Researcher: The target is a DUF86 domain-containing protein.

Target sequence: MRSEQERLDDILQAIIRIKQYTAKHIFERDKLTQDGILYQLLIIGEAVRSLPSDFREKYAYIPWTSIIGMRNILIHEYFAINIEIVWGVVAQKLPELSDNIKKILKQIS

Starting minibinder: MDEERLRRELEDYEAFAAWFFSGVSVSSGGEESRRLARQRRSLIRNLRELQRKYRRALIRRRRRR

Modelled complex:
Amino acid sequence: MRSEQERLDDILQAIIRIKQYTAKHIFERDKLTQDGILYQLLIIGEAVRSLPSDFREKYAYIPWTSIIGMRNILIHEYFAINIEIVWGVVAQKLPELSDNIKKILKQIS
Amino acid sequence: MDEERLRRELEDYEAFAAWFFSGVSVSSGGEESRRLARQRRSLIRNLRELQRKYRRALIRRRRRR
């Protein structure tokens, strides 16, 4: 579906922007960069949440529920993700997600 | 209600933590290894605090009718 492809493209673009932010500076010291990264993580979670449930079931090897959980945590100030955890997501989880999204896009194109 | 909201937050945190810890690399004692340890402790602390709040909310609800 074109709508699903657009949501997947949104995820990839957000990851690209995060990589650009982190390539320029140590994000731990720059509040503006930190806010930009947090905003892009919210974009990723929202794009995932907008995908149909049967689409997510077809590609269940991607941790869709966990990514939605991240978005919900980021929205709720009570349990905000601290900067150390944000770095872990950016460094350890987003590259794997990007690779998997790219594979799906090749399959549906 | 407080207990329903806390349960959903706990579920979200559990799902995120499972993903965050999946595929954790076995590395030396470098800066990345120390950062991963801090991240792990932070997540576990937050999860335990949320569990305590949820338990307290259940107890308070049982005392009210």

Modeller: The structures and binding outcomes discussed here all come from computation, and none is measured.

Researcher: In the first round, the binder takes Ser42 to Leu and Asn46 to Asp. Is that a stronger or a weaker candidate?

Modeller: Much stronger, by prediction, and it becomes the working design. On the binder's second helix, Ser42 hydrogen-bonds to target Asn82, whereas leucine lies against target Glu84 and Ile85. Asp46 reaches target Phe79, where asparagine has no lasting partner. Binder Trp19 also gains target Met70 and Val89. Extra nonpolar contact plausibly helps, but neither edit can be credited alone.

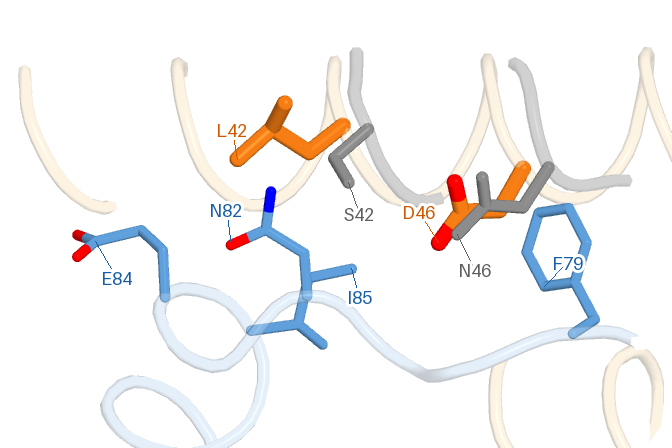
Ser42 to Leu and Asn46 to Asp near target Phe79, Asn82, Glu84 and Ile85, with old side chains gray, new ones orange and target residues blue. Here and below, any dashes link polar atoms that lie close in one sampled model; the discussion ignores those that don't recur across predictions.

Researcher: Would it bind better or worse after Phe20 to Leu?

Modeller: Far worse, the prediction says. Phe20, on the first helix, covers target Ile85, Gly88 and Val89. Leucine loses Ile85 and a backbone hydrogen bond to target Lys93. Glycine has no side chain, so it probably leaves a flat patch that suits a broad ring.

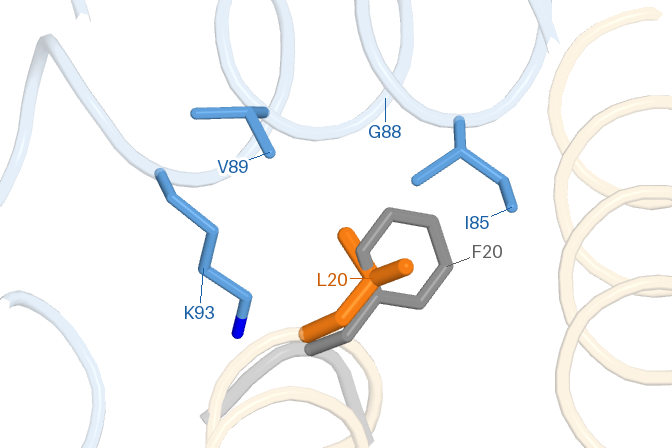
Phe20 to Leu beside target Ile85, Gly88, Val89 and Lys93.

Researcher: Tell me whether Glu9 to Ala gains or loses affinity.

Modeller: Neither; predicted affinity hardly moves, so Glu9 stays. This first-helix glutamate touches target His76 and Tyr78. Alanine keeps His76, and binder Met1 picks up Tyr78. The long acidic side chain seems dispensable.

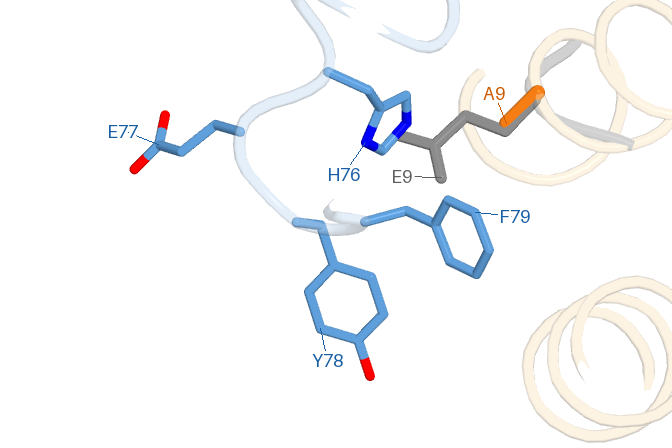
Glu9 to Ala near target His76 and Tyr78.

Researcher: True or false: Ala18 to Gly with Leu42 to Phe binds less tightly than the working design.

Modeller: True, much less tightly in the prediction. Ala18, on the first helix, only grazes target Ser66, and glycine loses even that. Phe42 keeps target Ile85 but trades Glu84 for Asn82, while binder Trp19 loses target Met70 and Val89. Glycine may loosen the helix, or the ring may be too bulky.

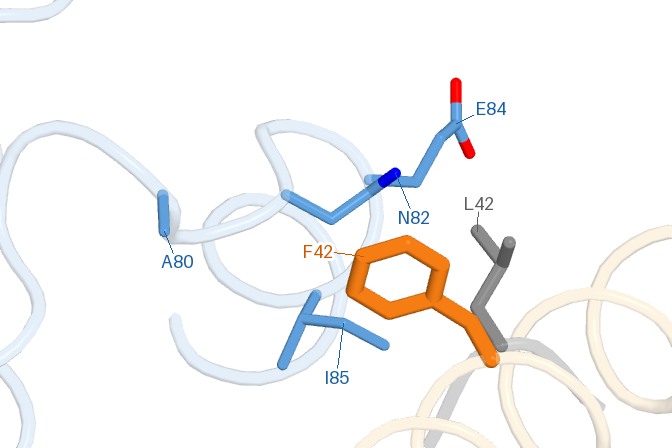
Leu42 to Phe beside target Asn82, Glu84 and Ile85.

Researcher: Do Arg5 to Gln and Tyr13 to Gln make a stronger or a weaker candidate?

Modeller: A far weaker one, it seems, and the predicted placement is too uncertain to read new contacts. Along the first helix, Arg5 touches target Tyr78, and Tyr13 rests against target Ile73 and Phe79. Losing a ring from that nonpolar surface is a plausible cause, though this pair doesn't isolate it.

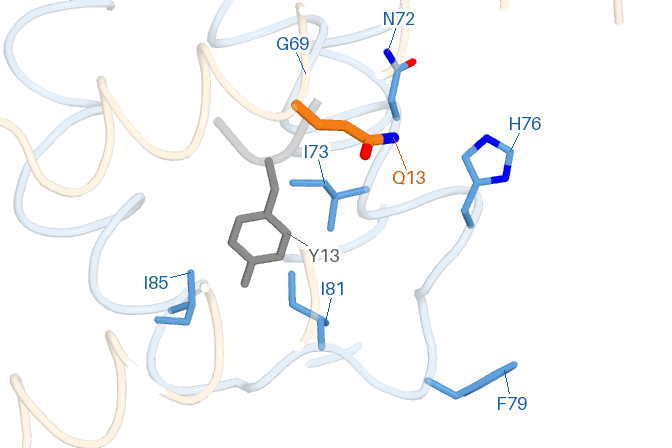
Tyr13 to Gln near target Ile73 and Phe79.

Researcher: Better or worse binding after Leu43 to Val?

Modeller: Better, by prediction, and this is now the working design. Both side chains touch target Ile85 from the second helix. Binder Glu9 loses target His76, and binder Phe20 loses its backbone bond to target Lys93, so the contacts don't explain the gain. Perhaps the smaller residue lets the helix settle more comfortably.

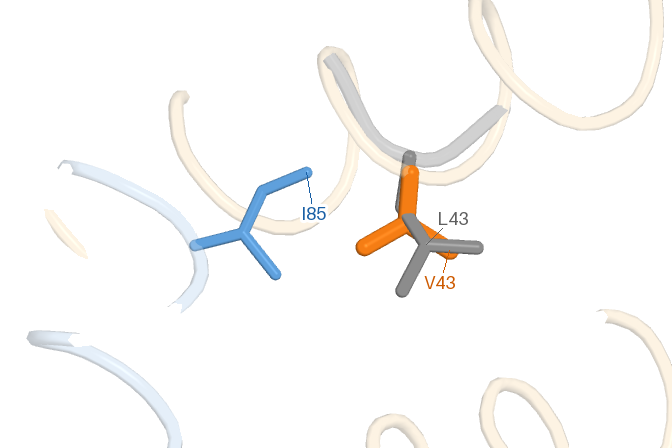
Leu43 to Val beside target Ile85.

Researcher: Is affinity gained or lost with Phe16 to Ile and Phe20 to Ile?

Modeller: A large loss is predicted, with no dependable pose. Phe16 spans target Met70, Ile73, Ile85 and Val89, and Phe20, a turn along the same helix, extends that cover to target Gly88. Isoleucine is hydrophobic too, but shorter and branched near the backbone, so it probably cannot fill the same space.

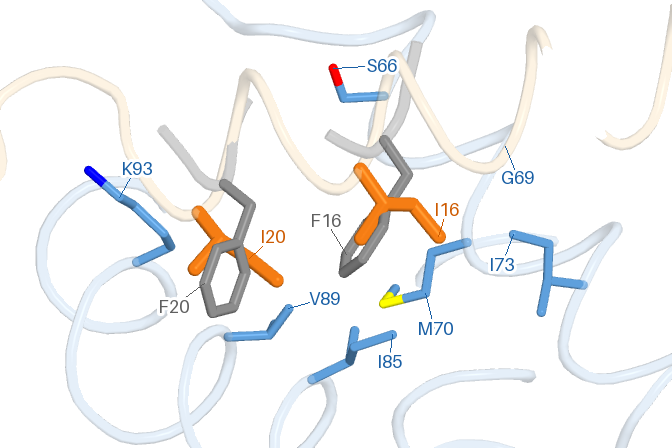
Phe16 to Ile and Phe20 to Ile near target Met70, Ile73, Ile85 and Val89.

Researcher: True or false: Arg5 to Glu with Arg60 to Glu weakens binding.

Modeller: False; predicted binding is roughly equal, and both arginines stay. These positions, one on each helix, make no lasting target contact before or after, which probably explains why reversing their charges matters so little.

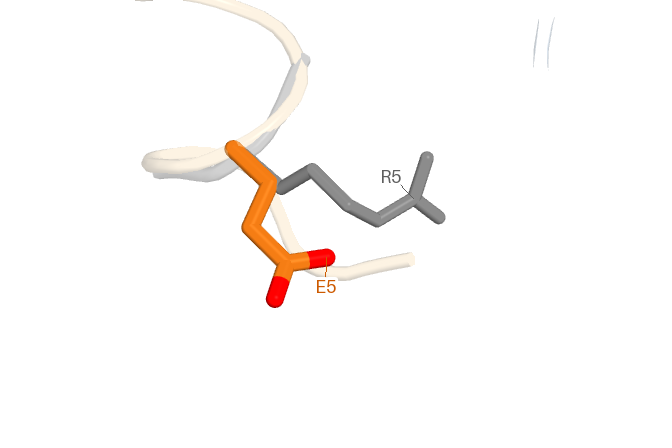
Arg5 to Glu, with no target residue close enough to draw.

Researcher: Is the Arg35 to Tyr variant stronger or weaker?

Modeller: Weaker, the model suggests. From the second helix, Arg35 forms salt bridges with target Glu28 and Glu84. Tyrosine touches target Phe27 instead, and binder Gln39 loses its hydrogen bond to the side chain of target Glu84. This acidic patch appears to favor a positive charge over a ring.

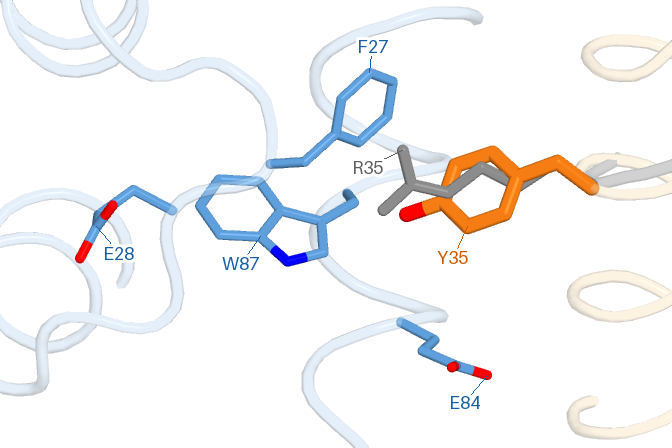
Arg35 to Tyr near target Phe27, Glu28 and Glu84.

Researcher: Would Phe20 to Lys bind better or worse?

Modeller: Much worse, in the model. Lysine keeps target Gly88 and Val89 and hydrogen-bonds to target Gln92, but gives up Ile85, as leucine does. Binder Arg35 also loses its bridge to target Glu84. A polar bond apparently cannot replace the ring's coverage.

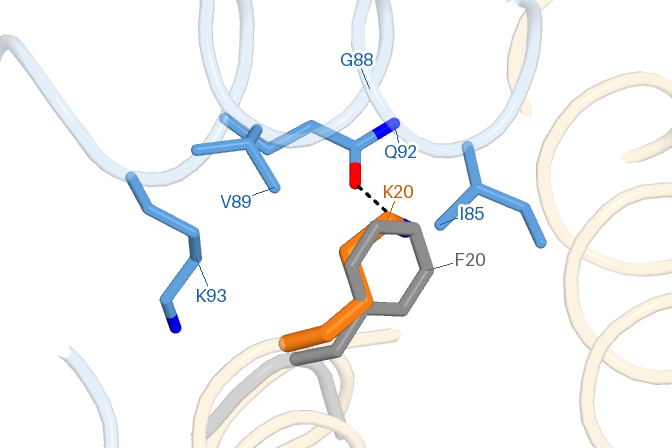
Phe20 to Lys near target Ile85, Gly88, Val89 and Gln92.

Researcher: What happens to affinity with Phe20 to Gln and Leu42 to Ala?

Modeller: It is predicted to fall sharply. Gln20 merely brushes target Ile85, Val89 and Lys93. Ala42 keeps target Ile85 but swaps Glu84 for Asn82, and binder Gln39 loses its hydrogen bonds to target Glu84. Both edits remove nonpolar surface, and the other results at position 20 suggest that losing the ring could suffice.

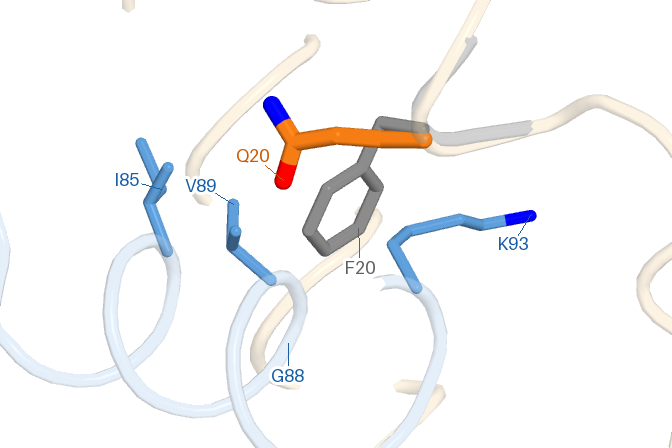
Phe20 to Gln beside target Ile85, Val89 and Lys93.

Researcher: True or false: the Glu4 to Asp variant binds less tightly.

Modeller: False; expected binding is about level, so Glu4 remains. Near the start of the first helix, neither acid engages the target, and the charge is unchanged.

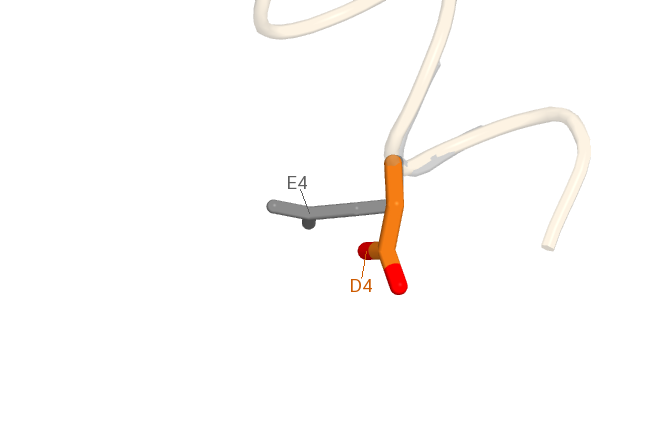
Glu4 to Asp, with no target residue within drawing range.

Researcher: Stronger or weaker with Asp12 to Asn and Gln39 to Arg?

Modeller: Weaker, as modelled. On the first helix, Asn12 keeps the hydrogen bond to target Asn72 but loses target Gly69. Gln39 hydrogen-bonds to the backbone and side chain of target Glu84. Arginine keeps the backbone bond, forms a salt bridge there and reaches target Trp87 and Gly88. However, binder Arg35 loses its bridges to target Glu28 and Glu84. The arginines may compete, though Asn12 could also contribute.

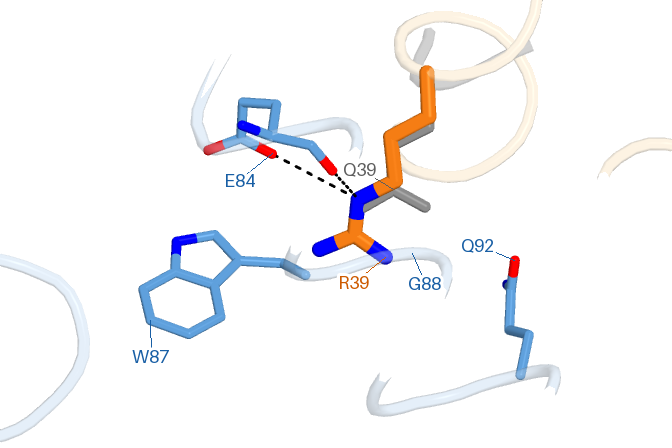
Gln39 to Arg near target Glu84, Trp87 and Gly88.

Researcher: Is binding better or worse after Glu9 to Tyr and Phe16 to Trp?

Modeller: Far worse, by prediction. Tyr9 replaces a negative charge close to target Glu77 and touches that residue, Ile73 and His76. But Trp16 loses target Val89, binder Trp19 loses target Met70, and binder Phe20 loses target Ile85. The larger ring at 16 may crowd its neighbors, although the edits aren't separated.

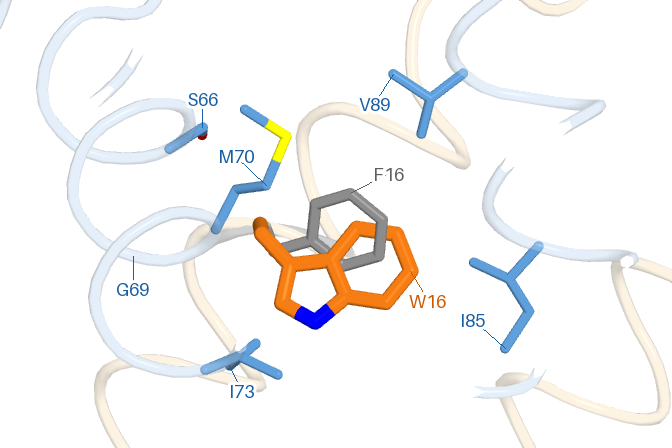
Phe16 to Trp near target Met70, Ile73, Ile85 and Val89.

Researcher: Does Leu36 to Ile gain or lose affinity?

Modeller: Neither; computed affinity is much the same, and Leu36 stays. This second-helix leucine skims target Gln92, and isoleucine meets it more fully. That contact with a polar residue seems to add little.

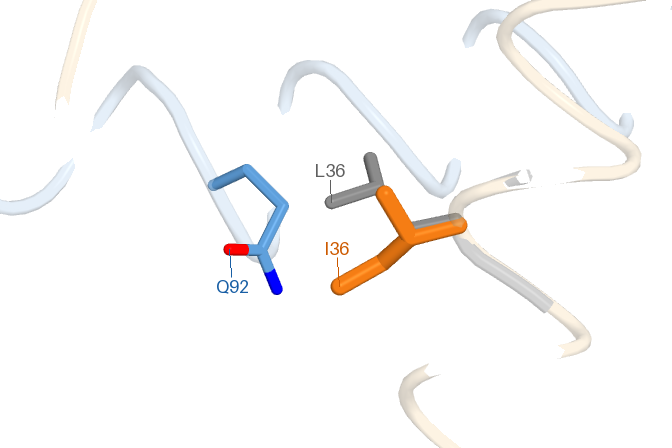
Leu36 to Ile beside target Gln92.

Researcher: True or false: Phe16 to Ile alone binds less tightly.

Modeller: True, far less tightly by prediction, again without a reliable pose. This edit is enough for a large loss even with Phe20 intact. The ring's reach across target Met70, Ile73, Ile85 and Val89 probably anchors the binder.

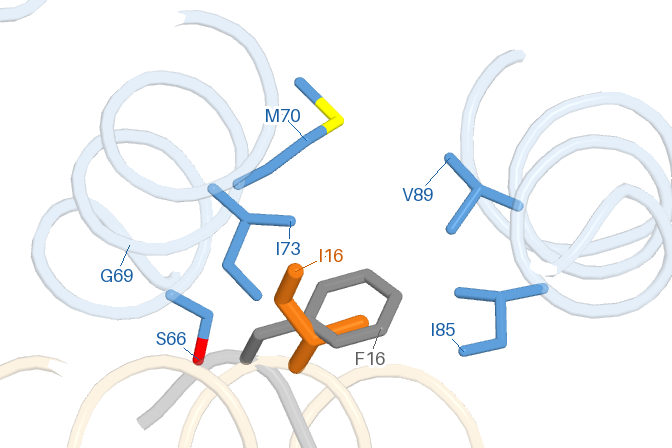
Phe16 to Ile near target Met70, Ile73, Ile85 and Val89.

Researcher: Is Val26 to Phe a stronger or a weaker candidate?

Modeller: Neither; the prediction makes it equivalent, so Val26 stays. In the loop between the binder's helices, neither side chain finds a steady target partner.

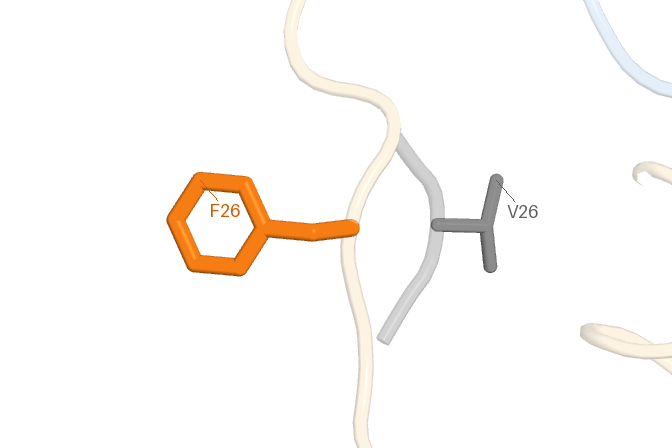
Val26 to Phe, with the old binder laid onto the new pose and no target residue close enough to draw.

Researcher: Which design comes out best overall?

Modeller: The one carrying Ser42 to Leu, Asn46 to Asp and Leu43 to Val. It is predicted to bind far better than the start, with a confidently modelled interface.

Its sequence is: MDEERLRRELEDYEAFAAWFFSGVSVSSGGEESRRLARQRRLVIRDLRELQRKYRRALIRRRRRR

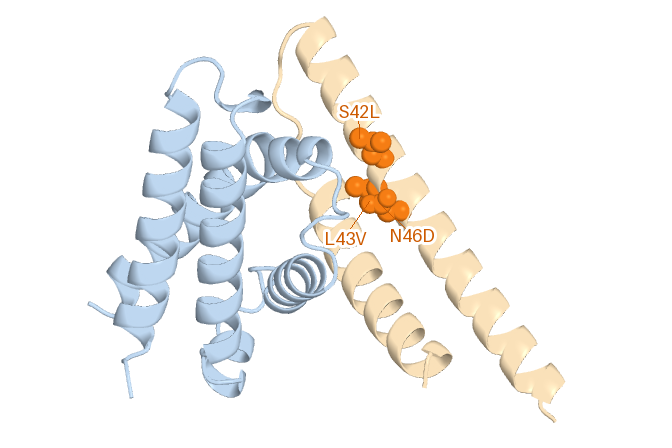
The final complex, with the target pale blue, the binder pale orange and side chains that differ from the start as orange spheres.

Researcher: What does this target want from a binder?

Modeller: The predictions favor aromatic cover over target Met70, Ile73, Ile85, Gly88 and Val89, with phenylalanine at binder positions 16 and 20. Binder Tyr13 and Trp19 flank these rings, though neither is varied alone.

On the second helix, they favor valine over leucine at 43, against target Ile85, and the pairing of Leu42 with Asp46, although Asp46 has no steady contact in the final model. Binder Arg35 suits target Glu28 and Glu84, with binder Gln39 hydrogen-bonding alongside.

They argue against replacing either phenylalanine with an aliphatic residue, making position 20 polar or removing the charge at 35. Tryptophan at 16, arginine at 39 and a much larger or smaller residue at 42 are suspect, but appear only in paired edits. The substitutions tried away from the interface bring no predicted gain.